Self-Test: Which Changes Help a Nanobody Hold an Acylphosphatase?

Target, an acylphosphatase from Roseibium sp.: MSEITTVHVVVEGRVQGVGYRGWCADAAVERRLSGWVRNLKSGAVEAIFSGPSDTVSDMLEHLWRGPAFARVRAVKPTPSDKVLTGEFEIRESA
Binder, the starting nanobody: QVQLQESGGGLVQPGGSLRLSCAASGLTISGSYMSWYRQAPGKERELVATTNDDGSYTQYADSVKGRFTISRDNAKNTVSLQMNSLKPEDTAVYYCNLFDLRPGSAREYWGQGTQVTVSS

Co-folded model of the target and the binder:
Amino acid sequence: MSEITTVHVVVEGRVQGVGYRGWCADAAVERRLSGWVRNLKSGAVEAIFSGPSDTVSDMLEHLWRGPAFARVRAVKPTPSDKVLTGEFEIRESA
Amino acid sequence: QVQLQESGGGLVQPGGSLRLSCAASGLTISGSYMSWYRQAPGKERELVATTNDDGSYTQYADSVKGRFTISRDNAKNTVSLQMNSLKPEDTAVYYCNLFDLRPGSAREYWGQGTQVTVSS
Repeated sequence: MSEITTVHVVVEGRVQGVGYRGWCADAAVERRLSGWVRNLKSGAVEAIFSGPSDTVSDMLEHLWRGPAFARVRAVKPTPSDKVLTGEFEIRESA
Repeated sequence: QVQLQESGGGLVQPGGSLRLSCAASGLTISGSYMSWYRQAPGKERELVATTNDDGSYTQYADSVKGRFTISRDNAKNTVSLQMNSLKPEDTAVYYCNLFDLRPGSAREYWGQGTQVTVSS
């Protein structure tokens, strides 16, 4: 079993009100990643992904695409020492 | 000790070009995302460009698309930013960032920055 890597990410751009969280959750579930995604009051989308390092890397690249009406301006990862398990969630806005 | 050292900044007229370079020591950059950020006085630092571990994937901020190109040379342990058609709004300190996705633990490293000034 590959070691688990966790990455916190902030996605900026036209990313709220365009289905980004659902699209993100579907992509994470397809990759069998754990973690969560939510909207921030700033207009950004915040997420955490836990999984094998190669899979997390692929997810970070994928986040730039977004659903059809999204316009991603930045994907800003930071490291996290948390280990999340279980199903990927959409969390309440913060 | 991991260090990132930027070079290639300077003063250039609008429409001109510069090439920034970032040399890493203490860690090979293969296996890491490399990015360029910039910060203008009084503004928040912003992402300019990013590339994945082998250079097969690149992305740019909208404000620089078509003008800037990020590239990496894993053999020389460097990442570069070619900046063409420079505008006064590109004036900033440019920072090299390394995001290391090692199995079990991620790490982030920053350079000290290089000044780019675009002025008539």

Acylphosphatases are small enzymes that split acyl phosphates. Residues are numbered straight along each chain shown. The binder faces two parts of the target. One is a helix carrying Ser57, Glu61 and Trp64. The other is a group of strands, with the loop beside them, carrying Glu3, Thr5, Val7, Ala74, Pro77, Thr78 and Pro79. On the binder, Tyr33 comes from CDR1, while Thr50, Asn52, Tyr57 and Gln59 come from CDR2, and these reach the helix. CDR3, from about Phe99 to Glu108, mostly lies along the strands, though its Leu101 touches Ser57.

Every verdict below comes from scoring the interfaces of computed structures; nothing here is measured. Each mutant is compared with the running best, which at first is the starting nanobody. A mutant predicted to bind better becomes the new running best, and otherwise its changes are dropped. Try to answer each question before reading on.

Sort glutamine in place of Glu108 into one of three bins: stronger binder, weaker binder, or no change.
Prediction: weaker binder, by a plain margin. Glu108, late in CDR3, rests against the target's Pro79. The mutant's pose is too uncertain to show what glutamine does. The two side chains are close in size and differ mainly in charge, so the known contact doesn't explain the drop.

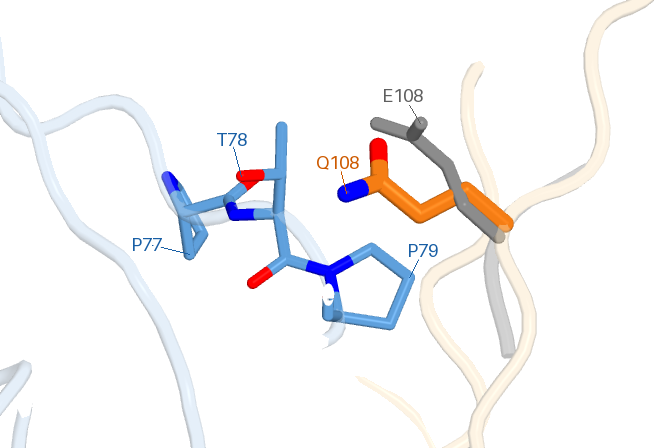
Glutamine in place of Glu108, laid onto the earlier design's pose, with the old side chain gray, the new one orange and the target's Pro77, Thr78 and Pro79 blue. Dashes in these pictures mark polar contacts in a single prediction; a bond that most other predictions lack is treated as absent in the text.

Up, down, or flat: binding after leucine in place of Ala106?
Prediction: down, and by a lot. Ala106, also in CDR3, makes a small contact with the target's Pro79. No reliable pose comes back for the mutant. Leucine is much bulkier, so a likely reason is that the space beside Pro79 suits only a small side chain.

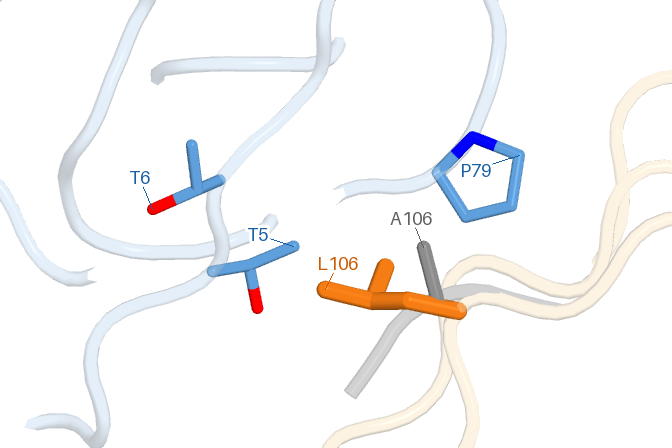
Leucine in place of Ala106, laid onto the earlier design's pose, near the target's Thr5, Thr6 and Pro79.

Does a four-part mutant, with leucine in place of Thr50, arginine in place of Asn52, glutamine in place of Tyr57 and leucine in place of Ser105, make this binder stickier to the target?
Prediction: no, far less sticky. In the running best, Thr50 and Tyr57 pack against the target's Trp64, Tyr57 also lies against Glu61, and Asn52 hydrogen-bonds to Glu61. Ser105 only grazes Thr5. The mutant's own contacts can't be read with confidence, and with four changes made together the blame can't be divided.

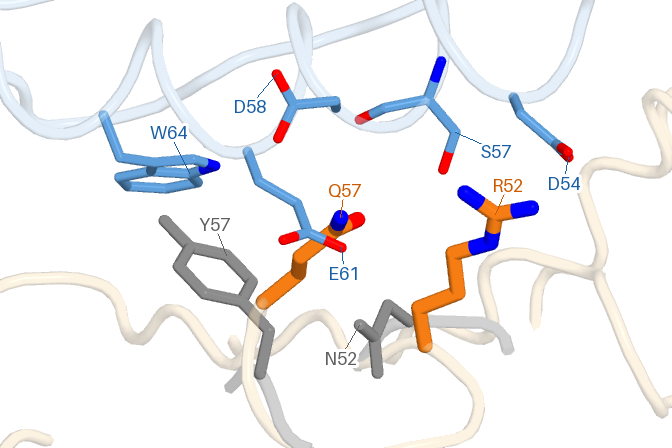
Glutamine in place of Tyr57 and arginine in place of Asn52, laid onto the earlier design's pose, near the target's Asp54, Ser57, Asp58, Glu61 and Trp64.

Sort asparagine in place of Tyr33 into one of three bins: stronger binder, weaker binder, or no change.
Prediction: much weaker binder. Tyr33 hydrogen-bonds to the target's Ser57 and Glu61 and packs on Glu61. The mutant has no dependable pose. Asparagine is polar but small and has no ring, so it probably can't cover the same stretch of helix.

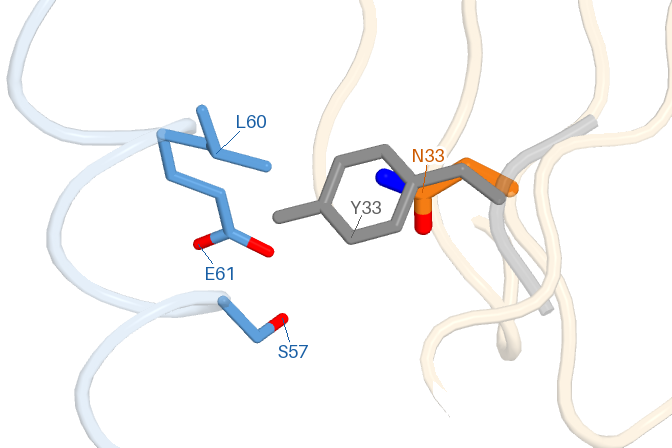
Asparagine in place of Tyr33, near the target's Ser57, Leu60 and Glu61.

Up, down, or flat: binding after arginine in place of Tyr57?
Prediction: down, steeply. Tyr57 sits in CDR2 against the target's Glu61 and Trp64. Arginine's positive charge might seem a good partner for Glu61, yet the model settles on no clear pose. The loss of the aromatic ring beside Trp64 is a likely reason.

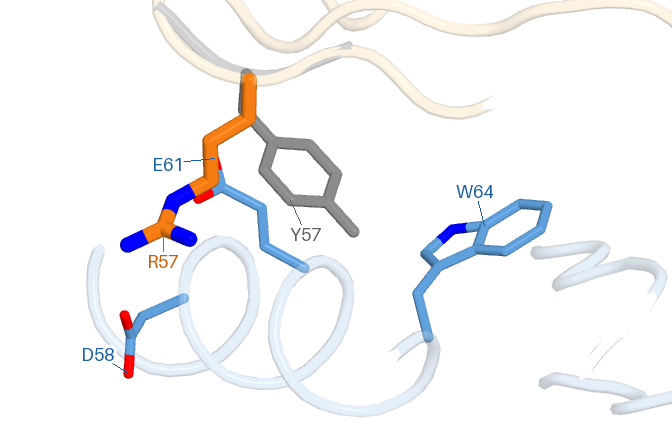
Arginine in place of Tyr57, laid onto the earlier design's pose, near the target's Asp58, Glu61 and Trp64.

Does asparagine in place of Tyr57 make this binder stickier to the target?
Prediction: no, much less sticky. The same packing against the target's Glu61 and Trp64 is at stake, and again the mutant's placement is unclear. Asparagine is small and polar, so it probably offers Trp64 too little surface.

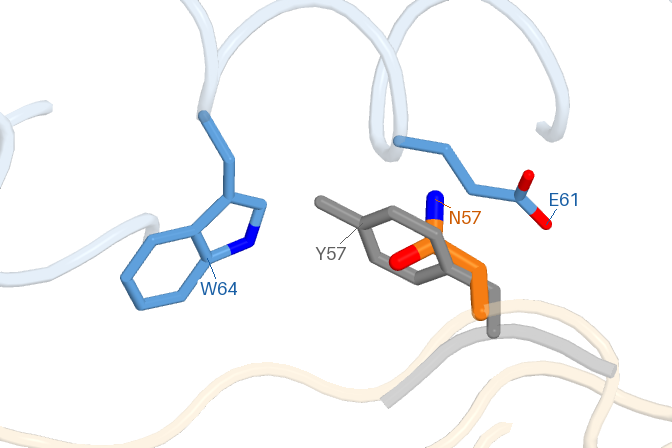
Asparagine in place of Tyr57, laid onto the earlier design's pose, near the target's Glu61 and Trp64.

Sort lysine in place of Leu101 into one of three bins: stronger binder, weaker binder, or no change.
Prediction: much weaker binder. Leu101, in CDR3, packs on the target's Ser57. The mutant gives no pose to trust. Lysine puts a positive charge where a greasy side chain was, which probably costs more than this spot can repay.

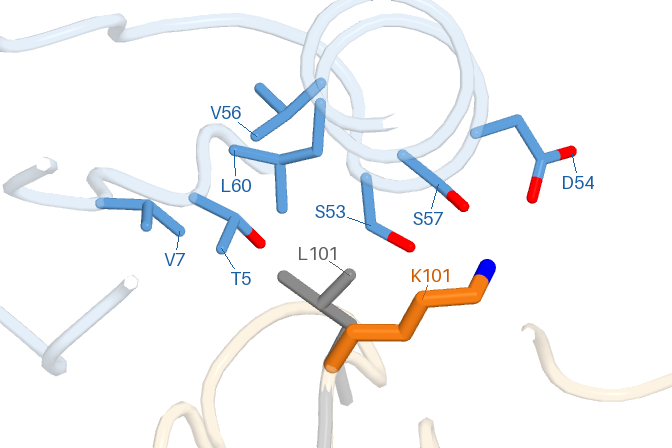
Lysine in place of Leu101, laid onto the earlier design's pose, near the target's Thr5, Val7, Ser53, Asp54, Val56, Ser57 and Leu60.

Up, down, or flat: binding after valine in place of Leu101?
Prediction: down, again by a lot. Valine keeps the greasy character but is shorter than leucine. With the pose unresolved, the best inference is that being nonpolar isn't enough at this position and that leucine's extra reach toward the helix matters.

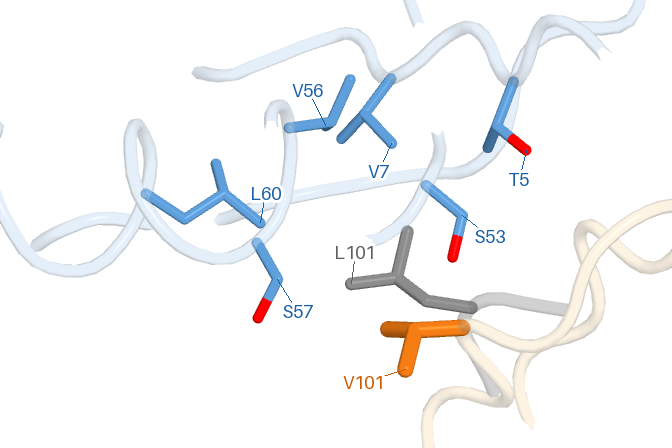
Valine in place of Leu101, laid onto the earlier design's pose, near the target's Thr5, Val7, Ser53, Val56, Ser57 and Leu60.

Does isoleucine in place of Gln59 make this binder stickier to the target?
Prediction: no, far less sticky. Gln59, at the end of CDR2, packs on the target's Trp64. Isoleucine could in principle pack there too, so the known contact doesn't explain so large a fall, and the mutant's uncertain pose doesn't help.

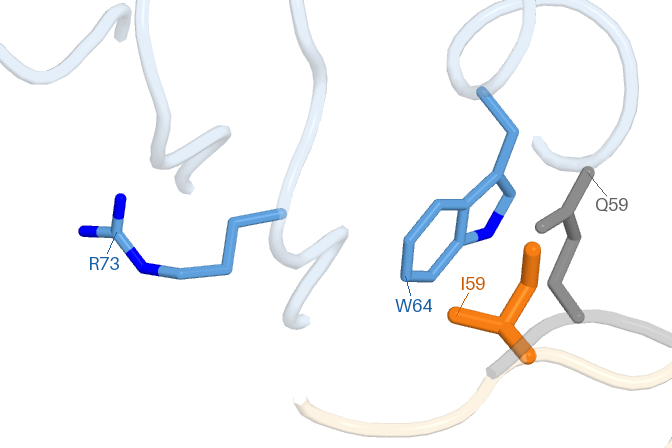
Isoleucine in place of Gln59, near the target's Trp64 and Arg73.

Sort another four-part mutant, with isoleucine in place of Leu101, serine in place of Pro103, glycine in place of Ser105 and glycine in place of Ala106, into one of three bins: stronger binder, weaker binder, or no change.
Prediction: much weaker binder. Three of the replaced residues pack on the target: Leu101 on Ser57, Pro103 on Glu3 and Ala106 on Pro79. Ser105 makes only slight contact with Thr5. The mutant has no clear pose. Two added glycines probably make CDR3 more flexible, but no single change can be blamed.

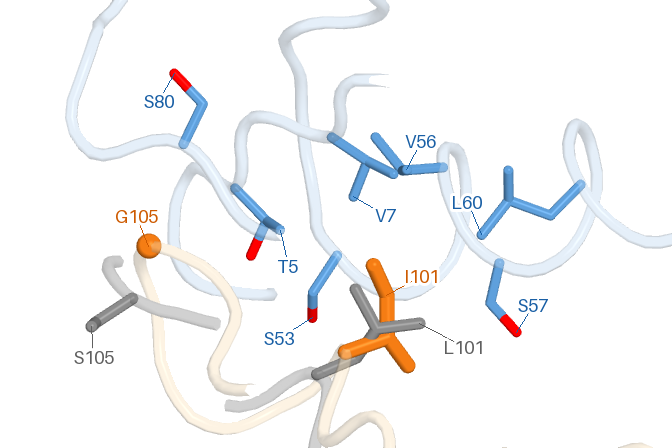
Isoleucine in place of Leu101 and glycine in place of Ser105, near the target's Thr5, Val7, Ser53, Val56, Ser57, Leu60 and Ser80.

Up, down, or flat: binding after phenylalanine in place of Tyr57?
Prediction: up, by a wide margin. Phenylalanine packs on the target's Glu61 and Trp64, just as tyrosine does. It keeps the ring and drops the hydroxyl, so a likely reason is that a fully nonpolar ring is more at home against Trp64. Phe57 joins the running best.

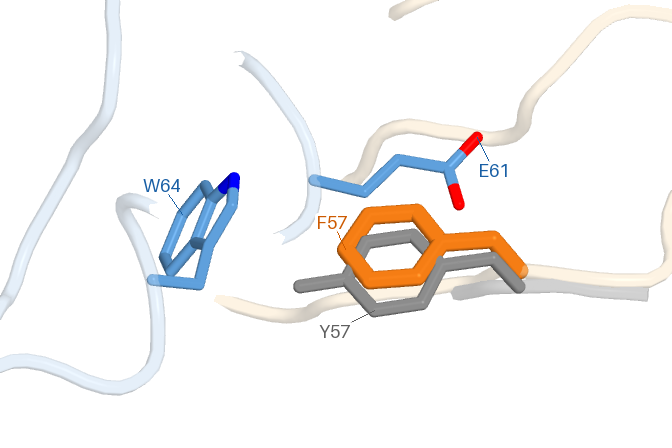
Phenylalanine in place of Tyr57, near the target's Glu61 and Trp64.

Does alanine in place of Thr50 make this binder stickier to the target?
Prediction: no, much less sticky. Thr50 only brushes the target's Trp64 here, and alanine loses even that. The larger shift is at Tyr33, which gives up its hydrogen bonds to Ser57 and Glu61 and its packing on Glu61 for a hydrogen bond to Trp64. Asn52 now packs on Glu61 and Leu101 on Leu60, but these gains don't make up the predicted loss.

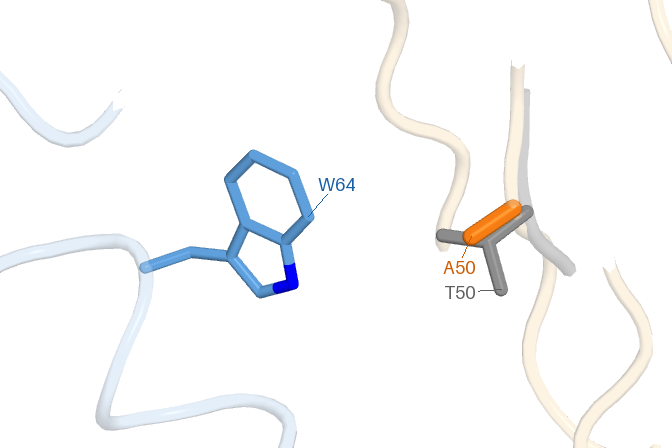
Alanine in place of Thr50, near the target's Trp64.

Sort serine in place of Arg107 into one of three bins: stronger binder, weaker binder, or no change.
Prediction: stronger binder, by a plain margin. Arg107 and its replacement both touch the target's Pro79 only lightly. What appears is a hydrogen bond from the backbone of the binder's Ser105 to Thr5. Losing a long, charged side chain may let this part of CDR3 settle closer to the strand. Ser107 is carried forward.

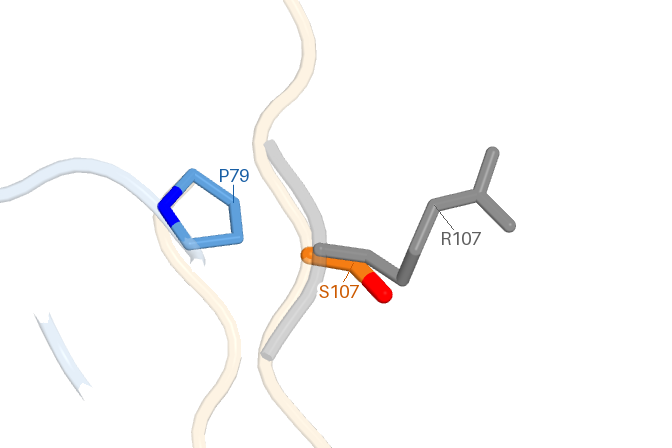
Serine in place of Arg107, near the target's Pro79.

Up, down, or flat: binding after glutamine in place of Tyr33, tyrosine in place of Thr50, arginine in place of Gly104 and asparagine in place of Ser105, all in one mutant?
Prediction: down, by a lot. Arg104 does form a salt bridge with the target's Glu3, and Tyr50 still packs on Trp64. But Gln33 only skims Ser57 and Leu60, without tyrosine's hydrogen bonds, and the backbone hydrogen bonds from Arg102 and residue 105 to Thr5 are gone. The new charge pairing evidently doesn't offset the rest, though the four changes can't be separated.

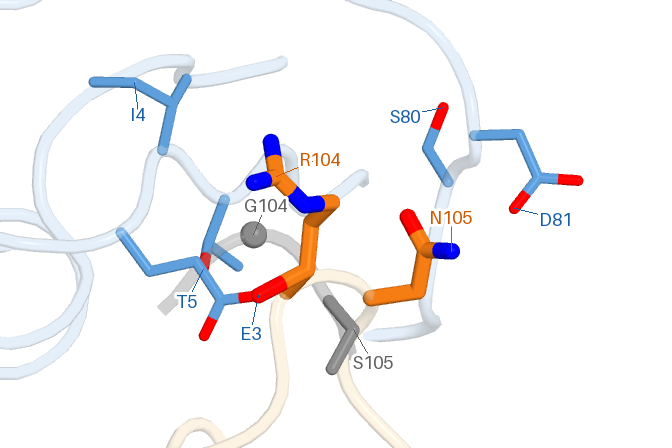
Arginine in place of Gly104 and asparagine in place of Ser105, near the target's Glu3, Ile4, Thr5, Ser80 and Asp81.

Does leucine in place of Gly104 make this binder stickier to the target?
Prediction: no, less sticky. The backbone of Gly104 hydrogen-bonds to the target's Thr5. Leu104 makes only light contact with Ile4 and Thr5, and Ser105 loses its backbone hydrogen bond to Thr5 as well. A bulky side chain probably keeps the loop from lying close to the strand.

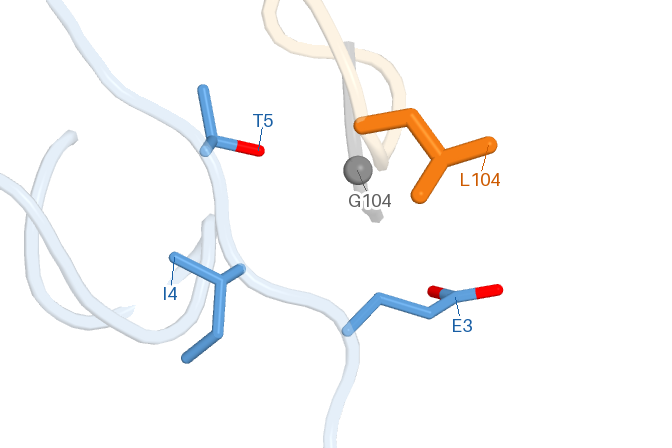
Leucine in place of Gly104, near the target's Glu3, Ile4 and Thr5.

Sort a mutant with asparagine in place of Gly31, tryptophan in place of Tyr33, proline in place of Asp53 and leucine in place of Asp100 into one of three bins: stronger binder, weaker binder, or no change.
Prediction: stronger binder, by a plain margin. Trp33 keeps a hydrogen bond to the target's Ser57, gives up the one to Glu61, and packs on both Leu60 and Glu61. Phe99 now reaches Leu60 too. Pro53 lightly touches Ser57, while residues 31 and 100 have no lasting contact before or after. The larger ring at 33 may help, but the changes arrive together and none can claim the gain. All four enter the running best.

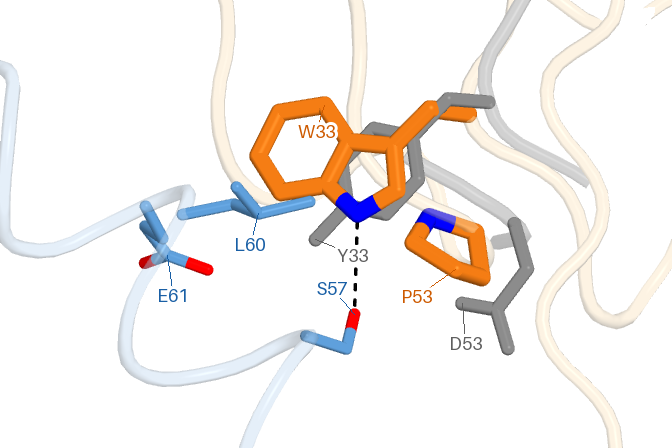
Tryptophan in place of Tyr33 and proline in place of Asp53, near the target's Ser57, Leu60 and Glu61.

Up, down, or flat: binding after valine in place of Phe99?
Prediction: flat. Phe99 packs on the target's Val7, Leu60, Pro77, Thr78 and Pro79, while the smaller valine barely meets Pro77. So much lost contact would suggest a drop, and the contacts don't explain why none is predicted. Phe99 stays.

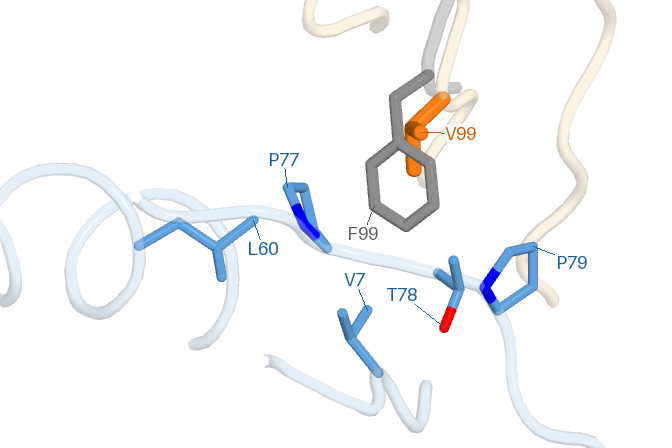
Valine in place of Phe99, near the target's Val7, Leu60, Pro77, Thr78 and Pro79.

Does glutamine in place of Glu108, now tried on the improved running best, make this binder stickier to the target?
Prediction: no, about equally sticky. Gln108 keeps the packing on the target's Pro79 and adds a hydrogen bond from its side chain to the backbone of Pro77, with no predicted benefit. The same change looked harmful in the starting nanobody, so its effect seems to depend on the residues around it. Glu108 stays.

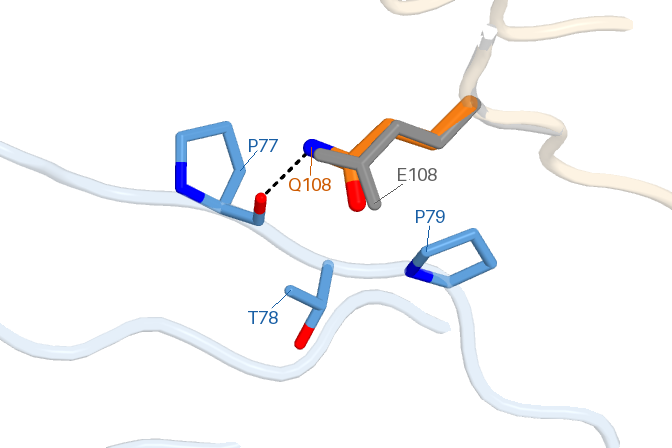
Glutamine in place of Glu108, near the target's Pro77, Thr78 and Pro79.

The overall best is therefore the running best that carries Asn31, Trp33, Pro53, Phe57, Leu100 and Ser107. It is predicted to bind far better than the starting nanobody, with a confidently modelled interface.

Final design: QVQLQESGGGLVQPGGSLRLSCAASGLTISNSWMSWYRQAPGKERELVATTNPDGSFTQYADSVKGRFTISRDNAKNTVSLQMNSLKPEDTAVYYCNLFLLRPGSASEYWGQGTQVTVSS

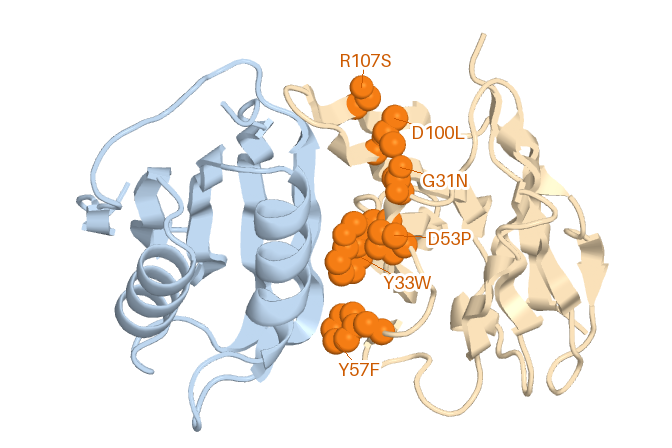
The whole final complex, with the target pale blue, the binder pale orange, and the side chains that differ from the start shown as orange spheres.

What does this target want from a binder? On the helix side, the predictions favor aromatic side chains. Position 57 faces Trp64 and Glu61 and does best with phenylalanine; arginine and asparagine each fail there, and glutamine fails as part of a combination. Position 33 favors a large ring that can also hydrogen-bond to Ser57. Tyrosine serves and tryptophan appears in a better mutant, while the small, polar asparagine does badly. Position 101 favors leucine, since lysine and the shorter valine both fall far. Thr50 and Gln59, beside Trp64, are best left alone, although the contacts only partly show why.

On the strand side, the predictions favor a CDR3 that lies close to Thr5 through its backbone. That argues for glycine at 104, where leucine hurts and arginine fails in a combination, and for a small residue at 106, where alanine outdoes leucine. Serine at 107 is favored over arginine. Positions 99 and 108 look more forgiving in the improved design, because valine and glutamine there change little.

The main things to avoid are polar or charged replacements for the side chains that pack on the helix, bulk where CDR3 runs close to the strand, and the assumption that one new salt bridge or hydrogen bond will make up for lost contacts elsewhere. The roles of Asn31, Pro53 and Leu100 remain open, since they were only tried together with Trp33.